Client: How does a small helical binder grip a surface crowded with arginines, interspersed with acidic side chains and exposed loops? My target is a GNAT family protein from Pseudomonadota.

Its sequence is: MTAFDSVVLSTPRLRLRPLRGDDASALLAICSDPRVMRYWSSPPWHAIDQAQALIARDREAMAAGQYLRLGLERDGRLIGYCTLFQLDAQNRRAELGYVLAAAAWSQGYMGEALRALLDYGFDALDLHRVEADTDPRNRASVRCLERLGFVREGLLRERWIVAGEVSDTALYGLLRRDWRASPL

My starting minibinder, 65 residues long, is: DIYELIDEMYDEVYARLRNADPKDYEKIYKQIYEEFEEELKDYSEEDVELFRKAAAKSGKEYLNQ

Folding the sequences together gives this model.
């Protein structure tokens, strides 16, 4: 079991590092935006305590190797985060998740960050397979996963009920051999 | 929509440059831009302006690194 509480990844424009206490205000701003949370598994946040609780839980869980969550830092500012979670050592499998501030959309940040995270997952964690899911109406996420080489493998009808809205989930998978064969 | 095309352009830039010799960067960037020019013909003048601003910004961010 690898501890994740000191993992830092770098890209040309981003530093990917664990969330820390002084991120709470920025994290709240991201997760309170209804545009950002439109297809999320919970309603938008409304209190700083929600951000503080996530950051506090991360410290303990990541030190224990339960999941990896890295904040995306651009020019000293938190603009989102990405995760590898649902780690399964027997099957060398994980699930991918992410969120990005609306002001940071359409600038290539998420693709850049997720490529670094997937390199880490397949190389450092020796993963065989990474999974992701998203609402099929979330076109930005669908396109992001497809550009990373994820393949749609299924549809789970009416998997979520969030604030009275029922929605489907499209299932995506990415294999180690396909990632390593990609020229990207 | 134009924002999807902008994301696609950023992905192409990052993907091609990360594996290339720096001496080839300007050539590769020019090729990427030329490839997207044909797709831009189907977009409004406002959308084309948004794309070209994003392309100029990506050049500053990646070529000056």
């Amino acid at each position: 079991m690898t501890a994740f509480d000191s993992v830092v990844l770098s890209t040309p424009r981003l530093r990917l590092r664990p969330l820390r206490g002084d991120d709470a205000s920025a994290l709240l701003a991201i997760c309170s935006d209804p545009r950002v949370m439109r297809y999320w598994s919970s309603p938008p946040w409304h209190a700083i305590d929600q951000a503080q609780a996530l950051i506090a839980r991360d410290r303990e869980a990541m030190a224990a190797g339960q999941y990896l969550r890295l904040g995306l830092e651009r020019d000293g500012r938190l603009i989102g985060y990405c995760t590898l979670f649902q780690l399964d050592a027997q099957n060398r499998r994980a699930e991918l998740g992410y969120v990005l501030a609306a002001a940071a959309w359409s600038q290539g940040y998420m693709g850049e960050a997720l490529r670094a995270l997937l390199d880490y997952g397949f190389d450092a964690l020796d993963l065989h397979r990474v999974e992701a899911d998203t609402d099929p109406r979330n076109r930005a996420s669908v396109r992001c996963l497809e550009r990373l080489g994820f393949v749609r493998e299924g549809l789970l009808r009416e998997r979520w009920i969030v604030a009275g809205e029922v929605s489907d989930t499209a299932l995506y998978g990415l294999l180690r051999r396909d990632w390593r064969a990609s020229p990207l | 929509d134009i924002y999807e095309l902008i994301d696609e352009m950023y992905d192409e830039v990052y993907a091609r440059l990360r594996n290339a010799d720096p001496k080839d960067y300007e050539k590769i960037y020019k090729q990427i831009y030329e490839e997207f020019e044909e797709e831009l013909k189907d977009y409004s003048e406002e959308d084309v302006e948004l794309f070209r601003k994003a392309a100029a910004k990506s050049g500053k961010e990646y070529l000056n690194q």

Consultant: Charged groups give up favorable contact with water when buried, so an interface has to repay that cost. Every structure and outcome here comes from computer prediction, and none from experiment. The binder faces the site with helices 1 and 3, and each variant is compared with the working design, meaning the best so far.

Client: What does Y62E do in helix 3?

Consultant: It ranks far worse. The tyrosine lies against target P12, R13 and E112 and hydrogen bonds to the latter two. With glutamate, the binder cannot be placed reliably. Losing the ring and putting an acid near E112 probably both matter. Y62 stays.

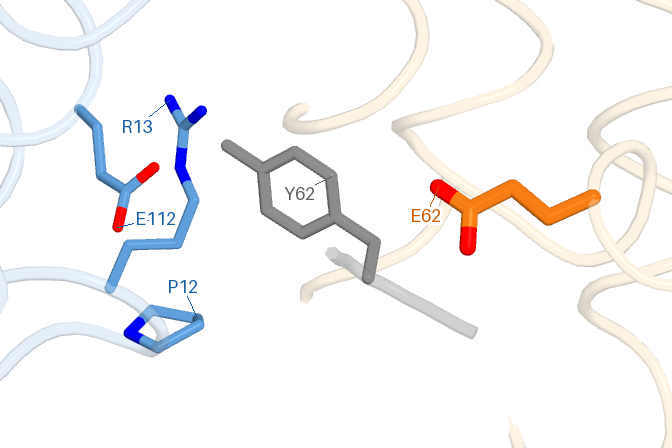
Y62E overlaid on the earlier pose, with the old side chain gray, the new one orange, and target P12, R13 and E112 blue. Here and below, any dashes link polar atoms that lie close in one sampled model; the description keeps to bonds found in a majority of the models.

Client: And A15I, in helix 1?

Consultant: That is expected to help, and it enters the working design. Alanine touches only target L184, while isoleucine also reaches R115, suggesting that the larger nonpolar group fills spare room. Meanwhile, binder R18 no longer sits near the like charge of target R115, and binder D11 stops packing against target R147.

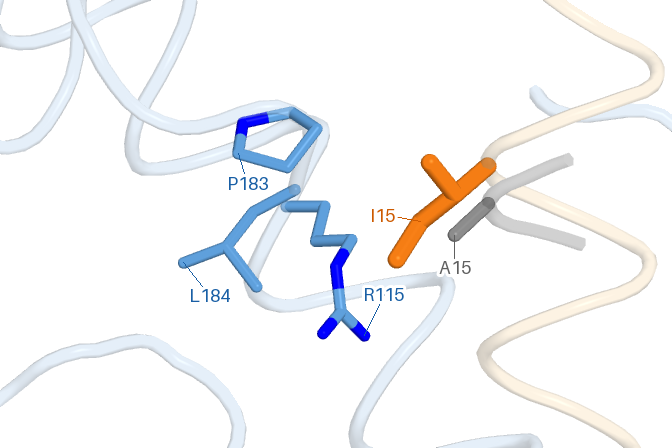
A15I beside target R115, P183 and L184.

Client: What about I15R/L17M/G59A/E61D?

Consultant: By the model, it is far less likely to bind and is dropped. Arginine at 15 only grazes target R115, P183 and L184, plausibly because R115 repels it. Binder positions 17 and 59 make no lasting contact, and D61 keeps the salt bridges to target R13 and R74. Binder D11 loses its bridge to target R147, and Y62 its packing against target E112. No single mutation can take the blame.

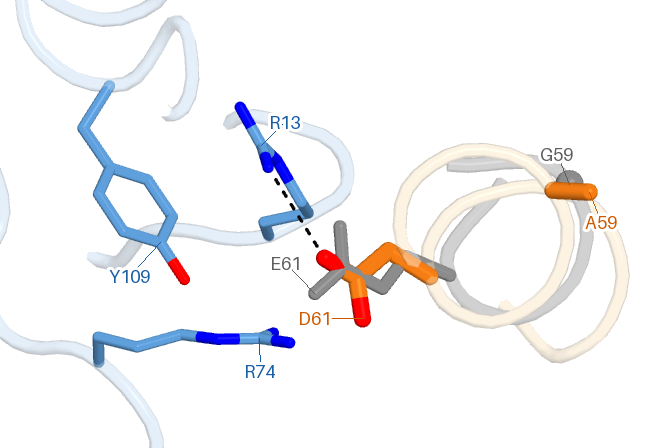
E61D and G59A with target R13, R74 and Y109.

Client: How does E61Q fare?

Consultant: It ranks worse, so glutamate stays. Glutamine still touches target R13 and hydrogen bonds to it, but the salt bridges to R13 and R74 disappear, as does the packing of binder Y62 against target E112. Since the two side chains are similar in size, the missing charge is the likely cause.

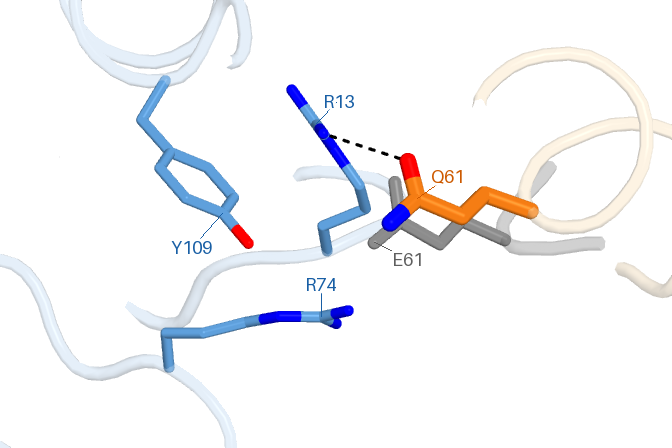
E61Q near target R13, R74 and Y109.

Client: What happens with Y29H, in helix 2?

Consultant: The model makes this variant more likely to bind, so the working design now carries A15I/Y29H. Neither side chain has a steady contact with the target, which leaves the gain unexplained.

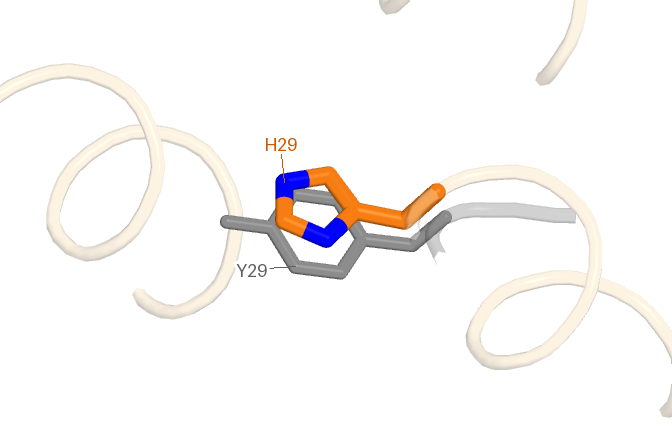
Y29H, with no target residue close enough to draw.

Client: And E8V/R18M/N19D/E61Q?

Consultant: That set is expected to hurt badly and is not kept. Binder V8 rests against target R147 as the glutamate does, and D19 gains a salt bridge to target R180. However, M18 trades a bridge to target D119 for contact with P12, and Q61 again gives up the bridges to target R13 and R74. The new charge pair apparently cannot offset those losses.

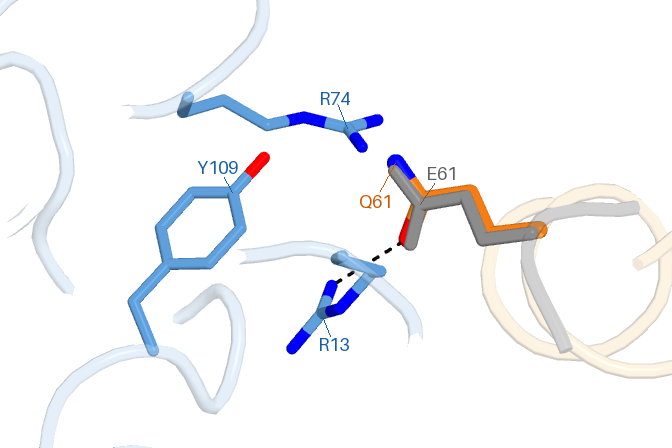
The E61Q mutation of this variant, with target R13, R74 and Y109.

Client: What about E12N, in helix 1?

Consultant: The ranking hardly moves, and E12 stays. Neither residue engages the target consistently, so this charge appears to matter little.

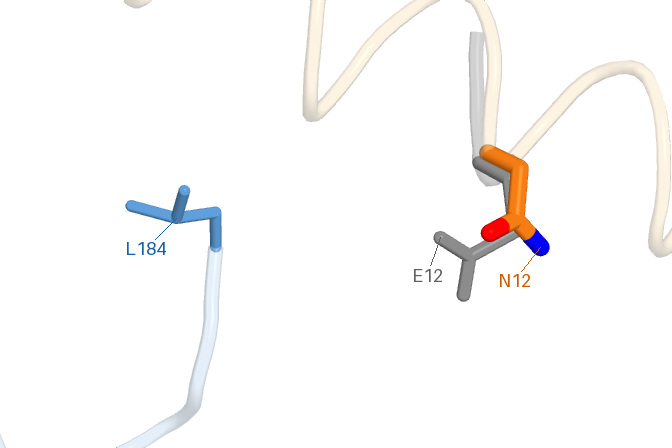
E12N with target L184.

Client: How about Y3F/E4D/I15V/E61D?

Consultant: It ranks better and becomes the working design. Each replacement keeps its partners: F3 touches target S106, D4 bridges to target R139, V15 sits against target R115 and L184, and D61 bridges to target R13 and R74. Yet position 4 loses its packing against R139, binder D11 loses its bridge to target R147, and binder K57 now lies near the like charges of R13 and R74. The contacts do not explain the gain, and credit belongs to the set as a whole.

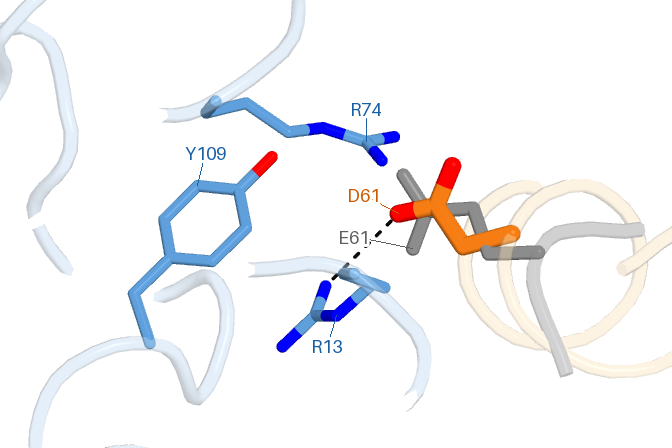
E61D alongside target R13, R74 and Y109.

Client: What does K41E do in helix 2?

Consultant: Predicted binding is about the same, so K41 remains. Neither side chain holds a target contact. Binder R18 comes near target R115 again, without evident cost.

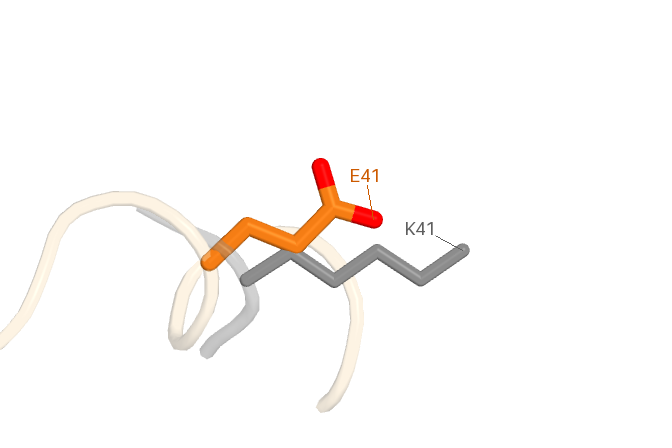
K41E, with no target residue within drawing range.

Client: And Q65S, at the binder's tail?

Consultant: It ranks about level, and Q65 is retained. Serine gives up the glutamine's contact with target P12, which suggests that this contact contributes little.

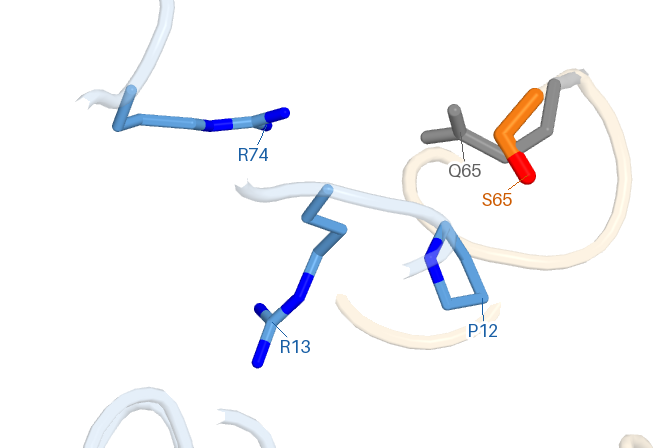
Q65S with target P12, R13 and R74.

Client: What about the reversal F3Y?

Consultant: No appreciable change is expected, and F3 stays. Phenylalanine rests against target S106, whereas tyrosine only brushes it. Either ring seems acceptable, so Y3F alone is unlikely to account for the earlier gain.

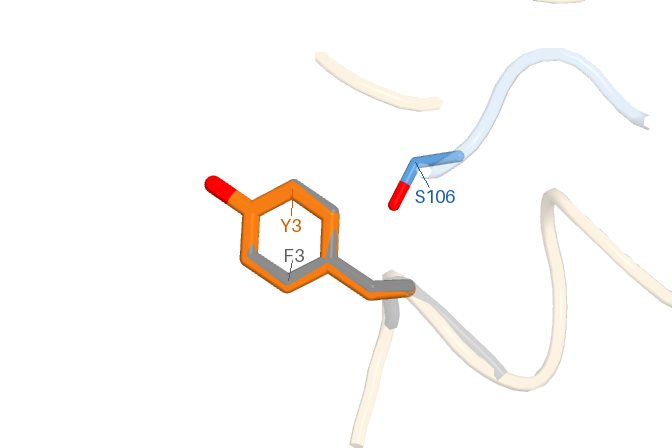
F3Y next to target S106.

Client: How does D7Q/Y14E/V15M/R18E fare, all in helix 1?

Consultant: It ranks far worse and is discarded. In the working design, D7 hydrogen bonds to the backbone of target G108, Y14 lies against target P12, E112 and R115, V15 meets target R115 and L184, and R18 pairs with target D119. The variant has no dependable bound arrangement. Acids may look suited to an arginine-rich site, but these would land near E112 and D119, where repulsion is plausible.

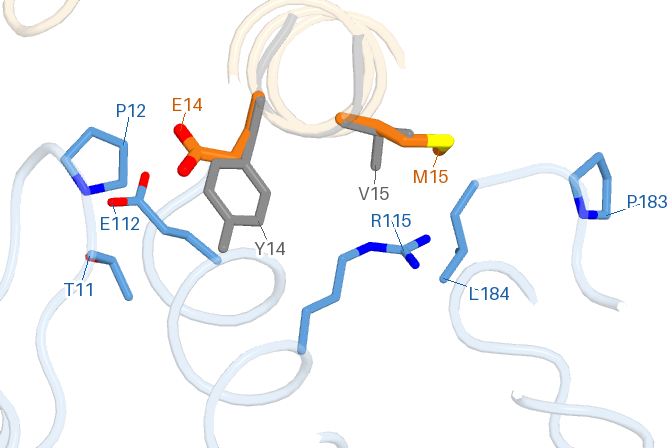
Y14E and V15M overlaid on the earlier pose, with target T11, P12, E112, R115, P183 and L184.

Client: And I6E/E8P/Y14K/R18M?

Consultant: This variant is far less likely to bind, by the model, so the working design stands. Binder I6 only skims target S106, while E8 leans on target R147. After mutation, the placement is too uncertain to read contacts. Proline may disrupt helix 1, and both the Y14 ring and the R18 charge are gone, but these effects cannot be separated.

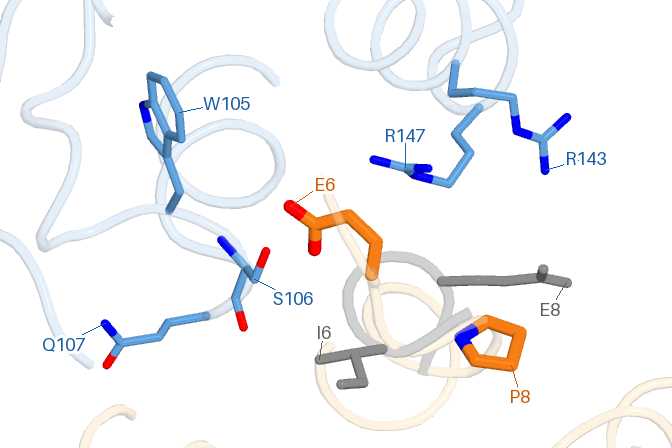
I6E and E8P overlaid on the earlier pose, with target W105, S106, Q107, R143 and R147.

Client: What does R18M do alone?

Consultant: It is expected to hurt, so arginine stays. Methionine touches target P12 but cannot form the salt bridge to D119. Binder D7 also loses its hydrogen bond to target G108, although it and binder D11 gain bridges to target R147. I infer that the pairing with D119 helps seat helix 1.

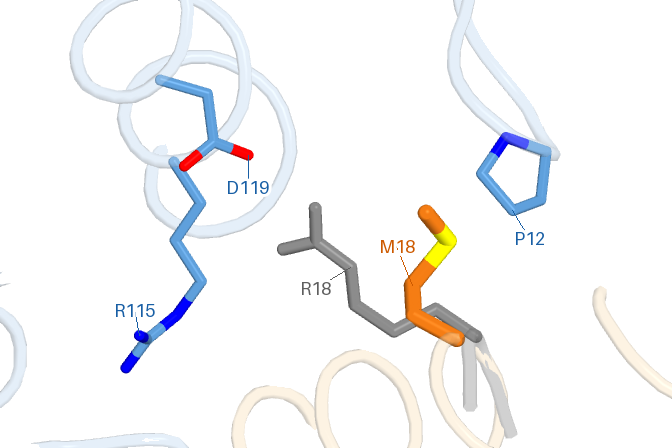
R18M among target P12, R115 and D119.

Client: What about D4Y/Y14I/R18V/Q65Y?

Consultant: Together they rank far worse, and none is kept. Binder Y4 touches target R139, A140 and R143 but forfeits the salt bridge. I14 keeps only target E112 of the tyrosine's partners, and V18 exchanges target D119 for P12. Y65 adds a hydrogen bond to the backbone of target P12, while binder D7 loses its own to target G108. The added rings seem a poor substitute for the lost packing and charge pairs.

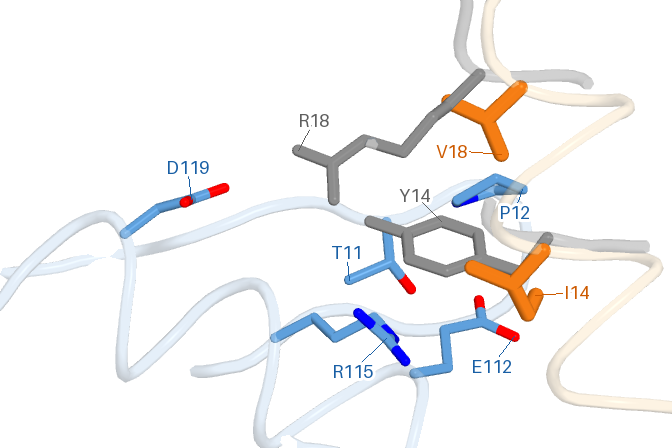
Y14I and R18V with target T11, P12, E112, R115 and D119.

Client: And F3Q/D7Y/Y10D/Q65W?

Consultant: They are expected to hurt greatly, leaving the working design unchanged. Beforehand, binder Y10 lies across target R13, Q107 and G108, while F3, D7 and Q65 meet target S106, G108 and P12, respectively. Afterward, no trustworthy complex emerges. Stripping rings from beside the target's S106 to G108 loop while adding bulk at binder position 7 may spoil the fit.

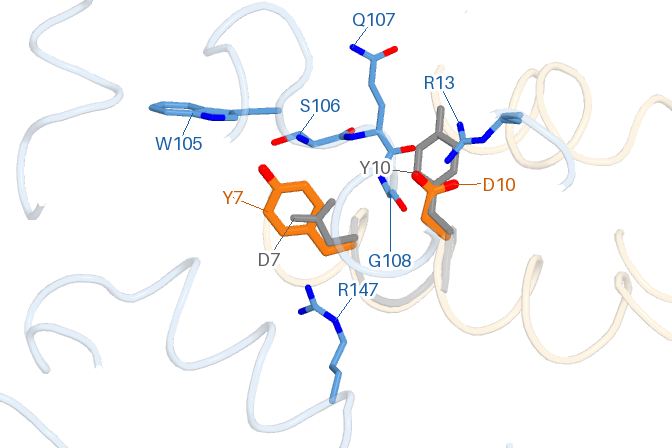
Y10D and D7Y overlaid on the earlier pose, with target R13, W105, S106, Q107, G108 and R147.

Client: Which design comes out best overall?

Consultant: The one carrying Y3F/E4D/A15V/Y29H/E61D. It ranks far better than the start, and its interface is predicted with confidence.

Its sequence is: DIFDLIDEMYDEVYVRLRNADPKDYEKIHKQIYEEFEEELKDYSEEDVELFRKAAAKSGKDYLNQ

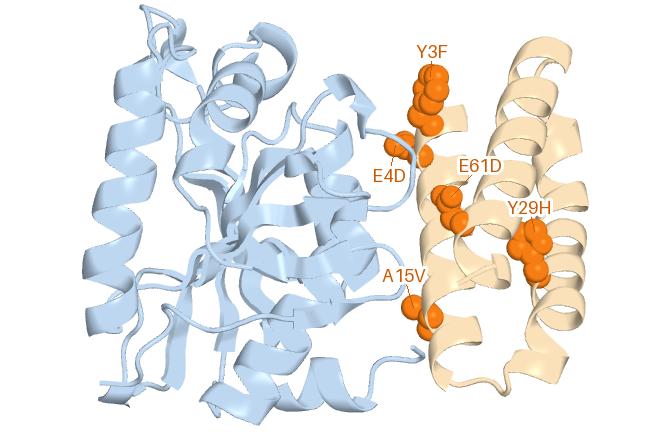
The final complex, with the target pale blue, the binder pale orange, and side chains that differ from the start as orange spheres.

Client: So what does this target want from a binder?

Consultant: The predictions favor charges matched to their local partners: an acid at binder position 61 for target R13 and R74, and arginine at 18 for target D119. They also favor tyrosine at 62 against target P12, R13 and E112, and a branched nonpolar residue at 15 against target R115 and L184. Single mutations support each of these positions, as well as histidine at 29, for reasons the contacts do not reveal.

Binder Y10 and Y14 look worth preserving, though that evidence comes only from combined mutations. An aromatic ring at 3 and acids at 4, 7, 8 and 11 complete the modelled face, meeting target S106, R139, the G108 backbone, R147 and R115, respectively. Positions 12, 41 and 65 tolerate the single changes tried. The predictions argue against neutralizing 18 or 61 and against swapping the interface tyrosines at 10, 14 or 62 for charged residues. More tentatively, they disfavor arginine at 15 and proline within helix 1.